# Mutations at the interface between a nanobody and CodY

The nanobody covers a patch of β-strands on its target, where leucine and tyrosine side chains lie among glutamates, lysines and an arginine. The target is CodY, a global transcriptional regulator from Bacillales, and the sequence used may represent just one domain of it.

Target sequence: MILARLEEQFHDDDLILGEYGATVVGMEILREKAEEIEDEARSKAVVQMAISSLSYSELEAIEHIFEELNGKEGLLVASKIADRVGITRSVIVNALRKLESAGVIESRSLGMKGTYIKVLNDKFLFELEKLKNN

Starting nanobody, 115 residues: QVQLQESGGGLVQAGGSLRLSCAASGSIANIALSTWYRQAPGKQREWVATMLSNGATYYASSVEGRFTLSRDNAKNTVYLQMNSLKPEDTAVYYCNLWRRGVDYWGQGTQVTVSS

In silico complex, binder last:
Amino acid sequence: MILARLEEQFHDDDLILGEYGATVVGMEILREKAEEIEDEARSKAVVQMAISSLSYSELEAIEHIFEELNGKEGLLVASKIADRVGITRSVIVNALRKLESAGVIESRSLGMKGTYIKVLNDKFLFELEKLKNN
Amino acid sequence: QVQLQESGGGLVQAGGSLRLSCAASGSIANIALSTWYRQAPGKQREWVATMLSNGATYYASSVEGRFTLSRDNAKNTVYLQMNSLKPEDTAVYYCNLWRRGVDYWGQGTQVTVSS
């Protein structure tokens, strides 16, 4: 039954591709769909790799940061987070820098008012929540 | 390439109001941060207010409750409404728009508040 499940799942994907492959227009539609699937898988892999590069303390910091942010975009005061949860500012800064280097977020310092953060990778919050629940 | 033009500065009595405008040559719909800074002679540039792409606004404590940041995407313009002006608000005000590591700056507009 395991082979039947895999074959069924694989056959469904193949069937969709086969149904569209009869014309130049059909081939372009199938190419666009395959590219979308690959892009989503790549986005997920980028997030998983970026998260796996975080130390335990950095991952803990990121979880608190995005709970505080309560969304995909906002202004973070790192010292307030650090004081509240008992982690250093350097752990927060390093964690954010790693995510930014991976293209998962963008950020900009606004000086004493904090750091602007925006999530760029749509898979990030979902993947983070999966780790938090496990 | 976005170019910015500030306007609306000038001389005003203490307690008065001014509205600064920051007109962009192109669409501002994709701008992540819309920020006003100010710099008084002989002082470091000071952050005044920021609006995020989602419309959330943040203000320096020295201006909170007196200044209001807004934007009009149809006019590609960001506004700073300045009420209850004080002599210490005297400065050149600069508009900054930011997206994905790229800054766009205006030339600045002078605000002078007399006692």

Residues are numbered sequentially along each chain, not by an antibody scheme. All structures and effects on binding are computed by a model, and none is measured. Each design adds one mutation to the running best, which is initially the starting nanobody.

## CDR2 and the strand around target Glu73

Mutating binder asparagine 54 to aspartate gives a design that scores far below the start. Asn54 only grazes target Glu73, and with Asp54 the model finds no reliable placement for the nanobody. Repulsion between neighboring carboxylates is a plausible cause.

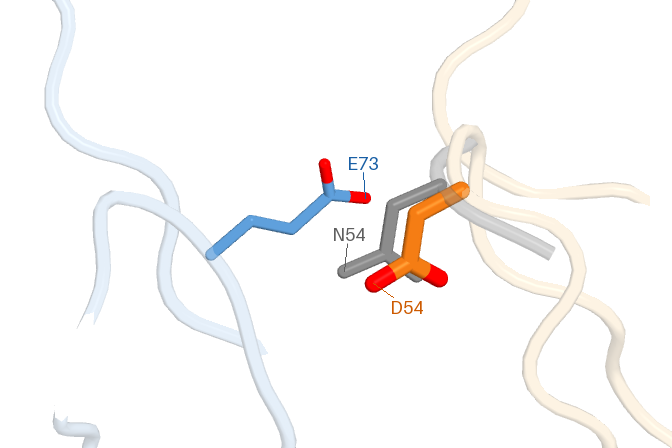
Asparagine 54 to aspartate beside target Glu73, with the old side chain in gray, the new one in orange and the target in blue. The close-ups each come from a single predicted structure, whose polar contacts are dashed; the text goes by what most predictions agree on, which may be fewer bonds.

Changing binder leucine 52 to phenylalanine ranks higher than the start. Leu52 rests against target Glu73, Gly74 and Tyr116, whereas Phe52 gives up Glu73, keeps the other two and reaches Leu75 and Leu110. The larger ring probably fills this nonpolar patch more completely. This design becomes the running best.

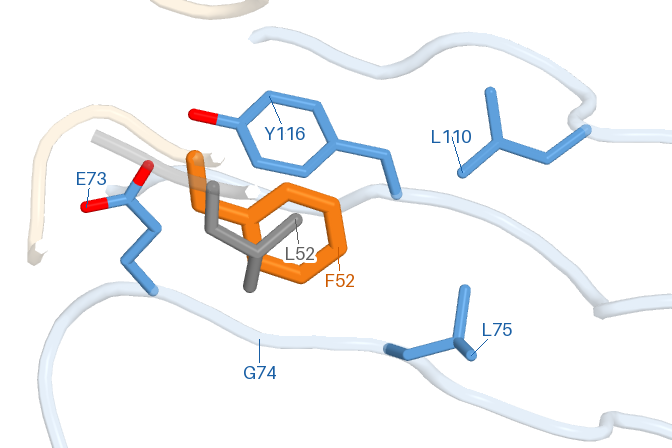
Leucine 52 to phenylalanine, with target Glu73, Gly74, Leu75, Leu110 and Tyr116.

For binder serine 53 to alanine, the predicted effect is negative. The backbone hydrogen bond to target Glu73 survives, but the side-chain bonds to Glu73 and Lys118 disappear with the hydroxyl. Their loss likely accounts for the decline, and Ser53 stays.

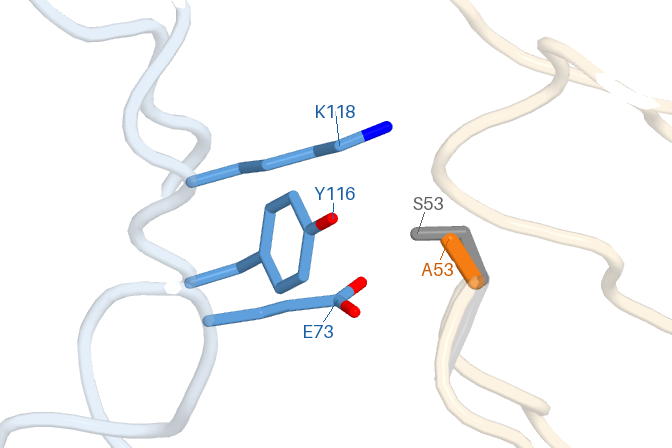
Serine 53 to alanine, with target Glu73, Tyr116 and Lys118.

## Side chains across the three loops

In CDR1, alanine 32 to serine is predicted to be advantageous. Like alanine, serine lies against target Tyr116, and it adds a hydrogen bond to Glu106. The hydroxyl appears to give that carboxylate a partner for very little added bulk. Ser32 joins Phe52 in the running best.

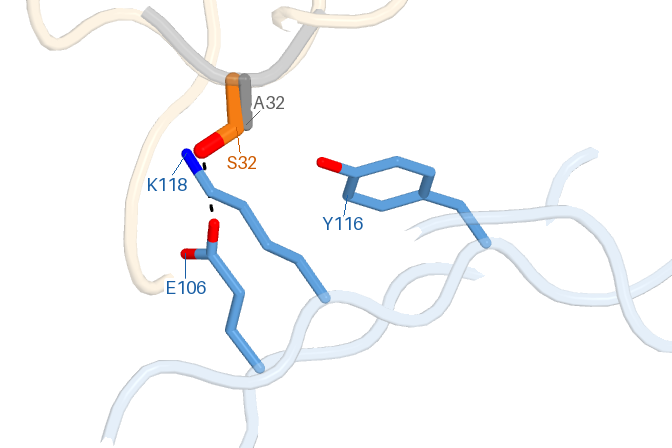
Alanine 32 to serine, with target Glu106, Tyr116 and Lys118.

Valine 102 to isoleucine, in CDR3, scores about level with the running best. Neither side chain makes a lasting contact with the target, so the extra carbon presumably has nothing to act on. The mutation is not carried forward.

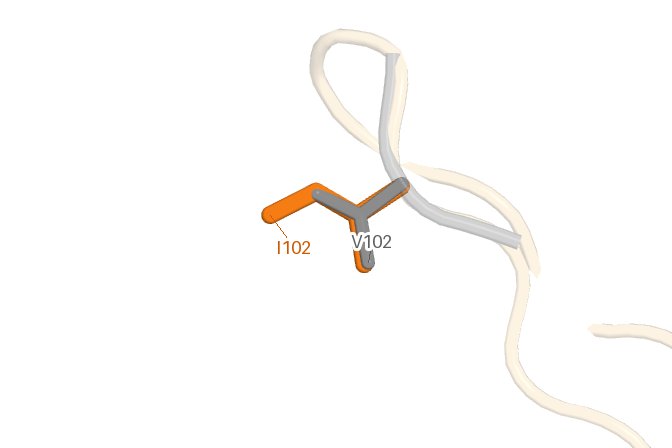
Valine 102 to isoleucine, with no target residue near enough to be drawn.

Back in CDR2, asparagine 54 to tyrosine is inferior by the score. Both residues touch target Glu73 and form a backbone hydrogen bond with it, and binder Ser32 even gains a bond to target Lys118. The contacts do not explain the decline. Asn54 is retained.

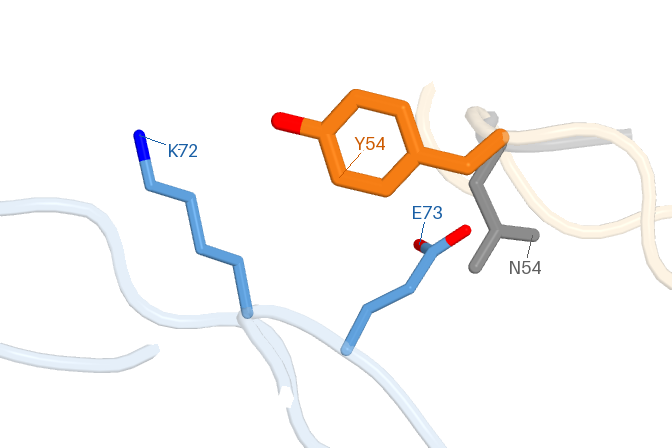
Asparagine 54 to tyrosine, with target Lys72 and Glu73.

## CDR3 and the strand from target Glu106 to Arg108

The design that changes binder aspartate 103 to isoleucine ranks far lower than the running best. Asp103 forms a salt bridge with target Arg108, which a hydrocarbon side chain cannot do. The nanobody is modelled in a different orientation, with Ile103 against target Met27, suggesting that the charge pair helps hold the original arrangement.

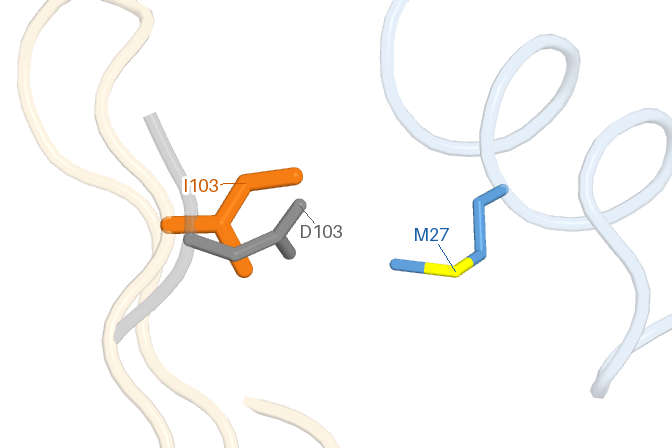
Aspartate 103 to isoleucine near target Met27, with the old binder laid onto the new pose.

Binder tryptophan 98 to aspartate is predicted to be severely damaging. The indole spans target Glu106, Ser107, Arg108 and Tyr116, while the aspartate variant yields no dependable complex. The mutation removes a broad packing surface and would bring a negative charge near Glu106, and either change could contribute.

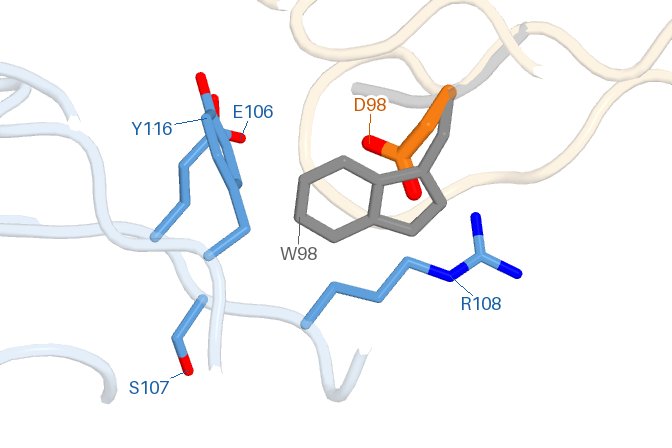
Tryptophan 98 to aspartate, laid onto the earlier design's pose, with target Glu106, Ser107, Arg108 and Tyr116.

Mutating binder arginine 99 to glycine scores above the running best. Both residues make only glancing contact with target Glu106, so the contacts offer no explanation. Glycine may let the loop settle more easily between binder Trp98 and Arg100, although this is conjecture. Gly99 is carried forward with Ser32 and Phe52.

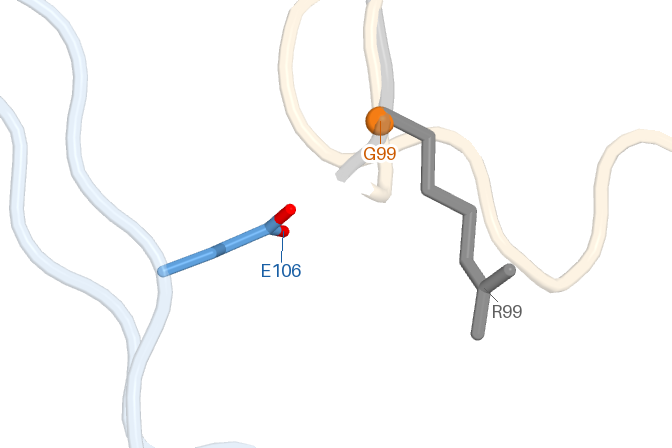
Arginine 99 to glycine, with target Glu106.

## CDR1 and CDR2 near target Lys118

Binder serine 32 to tyrosine has a strongly negative predicted effect. Tyrosine keeps the contact with target Tyr116 and extends to Lys118 and Leu120, but loses the hydrogen bond to Glu106. In CDR3, Gly101 gains a backbone bond to target Glu106, while binder Arg100 loses its contact with target Leu120. The ring may be crowding the neighboring loop.

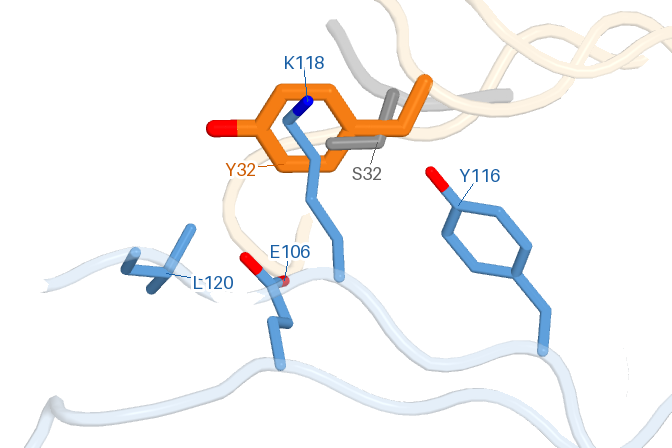
Serine 32 to tyrosine, with target Glu106, Tyr116, Lys118 and Leu120.

At the same position, serine 32 to tryptophan ranks lower than the running best. Tryptophan touches the same three target residues as tyrosine and brings the same changes in CDR3, but it preserves a hydrogen bond to target Glu106. That bond may be why the penalty is smaller. Ser32 stays in place.

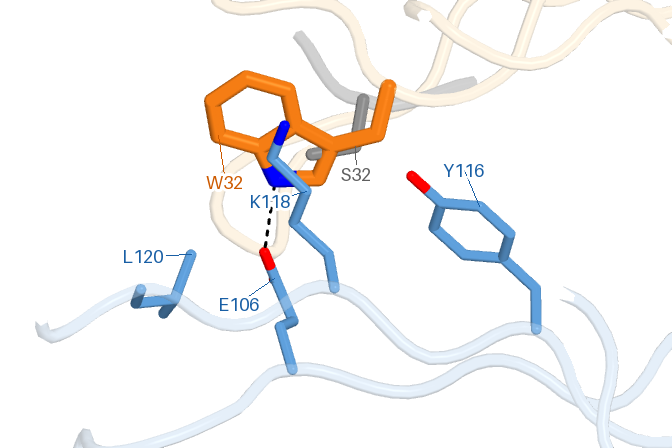
Serine 32 to tryptophan, with target Glu106, Tyr116, Lys118 and Leu120.

Binder serine 53 to glutamate is predicted to be tolerated, with essentially no change in rank. The backbone bond to target Glu73 persists, and the hydroxyl's two hydrogen bonds give way to a salt bridge with Lys118 and a close approach to the like charge of Glu73. Elsewhere, binder Ser32 gains a hydrogen bond to target Lys118, and binder Tyr59 a backbone bond to target Lys113. The gains and costs seem to cancel, and the running best keeps serine.

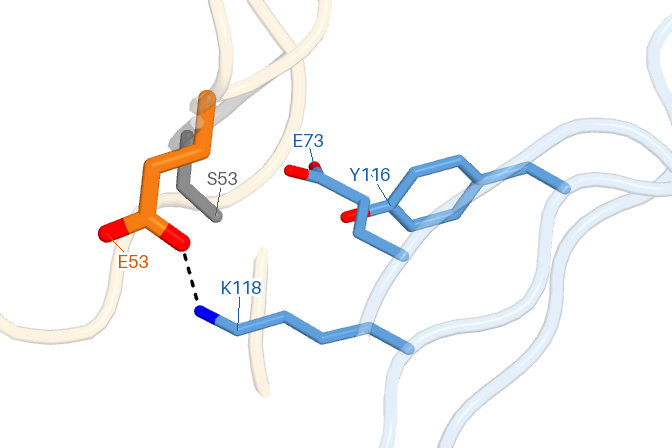
Serine 53 to glutamate, with target Glu73, Tyr116 and Lys118.

## The surface around target Tyr116 and Arg108

Changing binder phenylalanine 52 to isoleucine scores below the running best. Ile52 touches target Glu73 and Tyr116 but loses Gly74, Leu75 and Leu110. Together with the earlier comparison against leucine, this suggests that nonpolar character alone is not enough and that reaching the two target leucines matters.

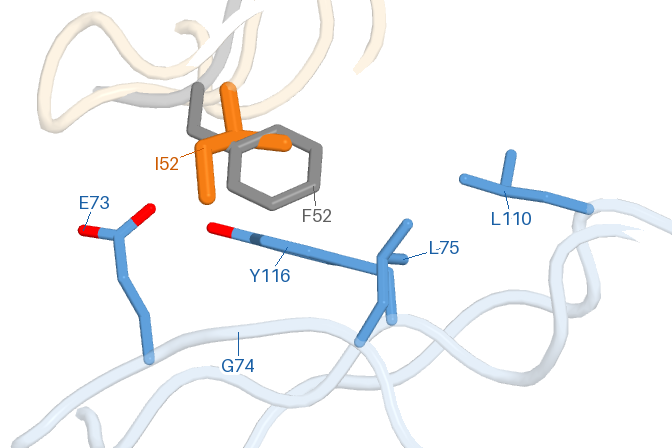
Phenylalanine 52 to isoleucine, with target Glu73, Gly74, Leu75, Leu110 and Tyr116.

In CDR1, leucine 33 to phenylalanine is far inferior by the score. The ring keeps leucine's contacts with target Arg108 and Tyr116 and adds Leu110, while binder Ser32 gains a backbone hydrogen bond to Tyr116. These contacts do not account for the drop. Crowding is one possibility, since binder Phe52 already lies against target Leu110 and Tyr116.

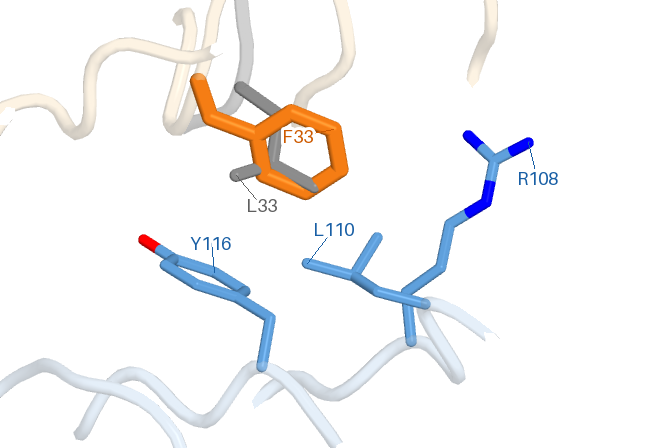
Leucine 33 to phenylalanine, with target Arg108, Leu110 and Tyr116.

With binder tryptophan 98 mutated to arginine, the design ranks far lower. Where tryptophan covers target Glu106 through Arg108 and Tyr116, arginine leaves the model unable to settle on a complex. It could in principle pair with Glu106, but would also sit near the positive Arg108. Since both charges fare badly here, the broad aromatic face is probably what counts.

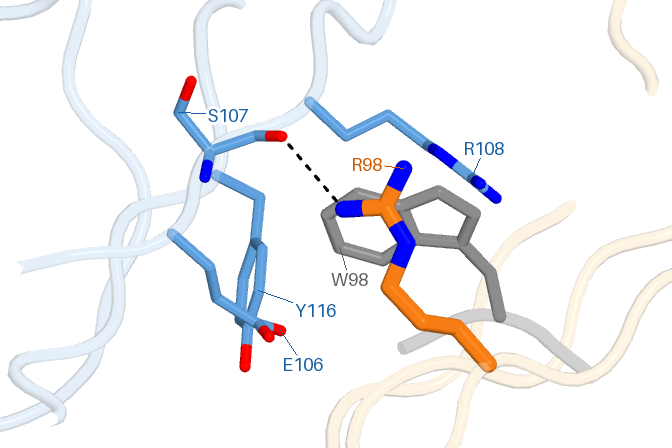
Tryptophan 98 to arginine, with target Glu106, Ser107, Arg108 and Tyr116.

Binder serine 32 to aspartate scores far below the running best. Aspartate stays against target Tyr116 and forms a salt bridge with Lys118, but it replaces the hydrogen bond to Glu106 with a nearby like charge. Binder Arg100 also loses contact with target Leu120. These costs apparently outweigh the new salt bridge.

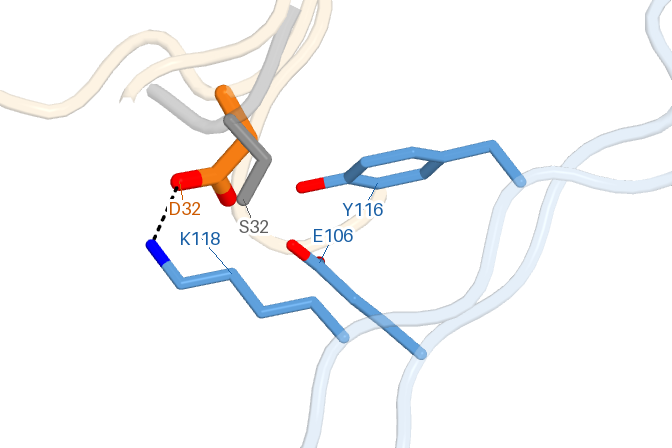
Serine 32 to aspartate, with target Glu106, Tyr116 and Lys118.

The predicted effect of binder phenylalanine 52 to lysine is large and negative. Phenylalanine lies across target Gly74, Leu75, Leu110 and Tyr116, whereas the lysine variant cannot be placed with any certainty. Burying a charge on this mostly nonpolar patch would likely be costly.

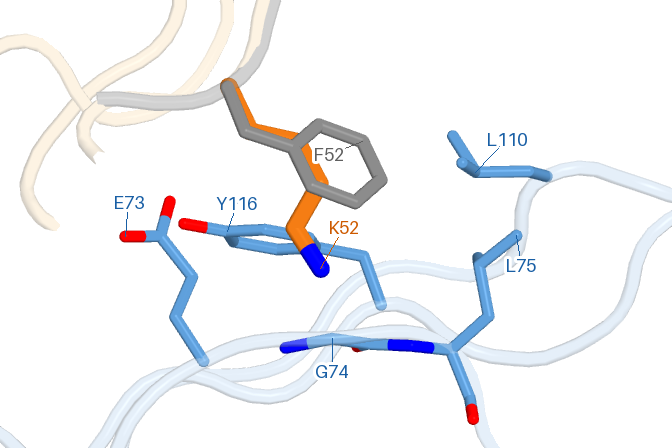
Phenylalanine 52 to lysine, laid onto the earlier design's pose, with target Glu73, Gly74, Leu75, Leu110 and Tyr116.

Binder aspartate 103 to arginine is predicted to be highly damaging. The mutation swaps the salt-bridge partner of target Arg108 for another positive charge, and no trustworthy bound structure emerges. As with isoleucine, the result points to a need for an acidic side chain here.

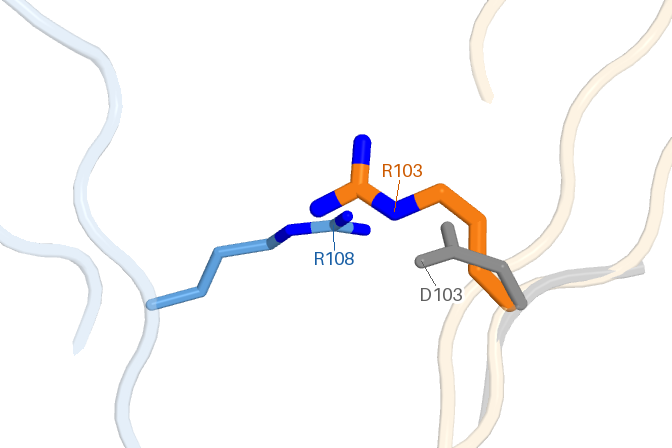
Aspartate 103 to arginine, laid onto the earlier design's pose, with target Arg108.

## The interface as a whole

The best design overall carries three mutations: alanine 32 to serine, leucine 52 to phenylalanine and arginine 99 to glycine. It ranks far higher than the start, and its interface is predicted with confidence.

Final nanobody: QVQLQESGGGLVQAGGSLRLSCAASGSIANISLSTWYRQAPGKQREWVATMFSNGATYYASSVEGRFTLSRDNAKNTVYLQMNSLKPEDTAVYYCNLWGRGVDYWGQGTQVTVSS

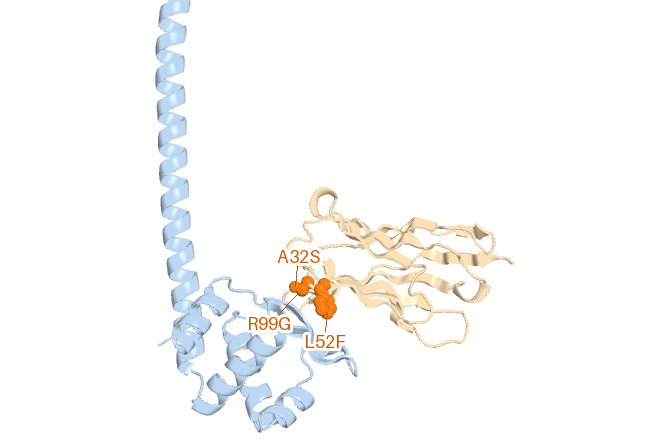
The whole final complex, with the target in pale blue, the binder in pale orange and the side chains that differ from the start as orange spheres.

The predictions favor a nonpolar center fitted around target Tyr116. The binder supplies it with a broad aromatic ring at Trp98, a ring at Phe52 that reaches target Leu75 and Leu110, and the smaller aliphatic Leu33. Binder Trp47, Tyr58 and Arg100 also contact the target in the model, but their importance is untested.

Around that center, the predictions favor polar groups matched to the target's charges. These are an acid at binder position 103 for target Arg108, a small hydrogen-bond donor at 32 for target Glu106, and serine or glutamate at 53 for target Lys118. Asparagine is the best of the residues tried at binder position 54, and glycine is preferred to arginine at 99, for reasons that remain uncertain.

The changes to avoid in the binder, by the same predictions, are a charge in place of the ring at 52 or 98, aspartate at 32 or 54 beside the target's glutamates, loss of the acid at 103, and aromatic bulk at 32, 33 or 54. Added contacts alone do not ensure better predicted binding, which appears to depend on each side chain suiting its site in both size and charge.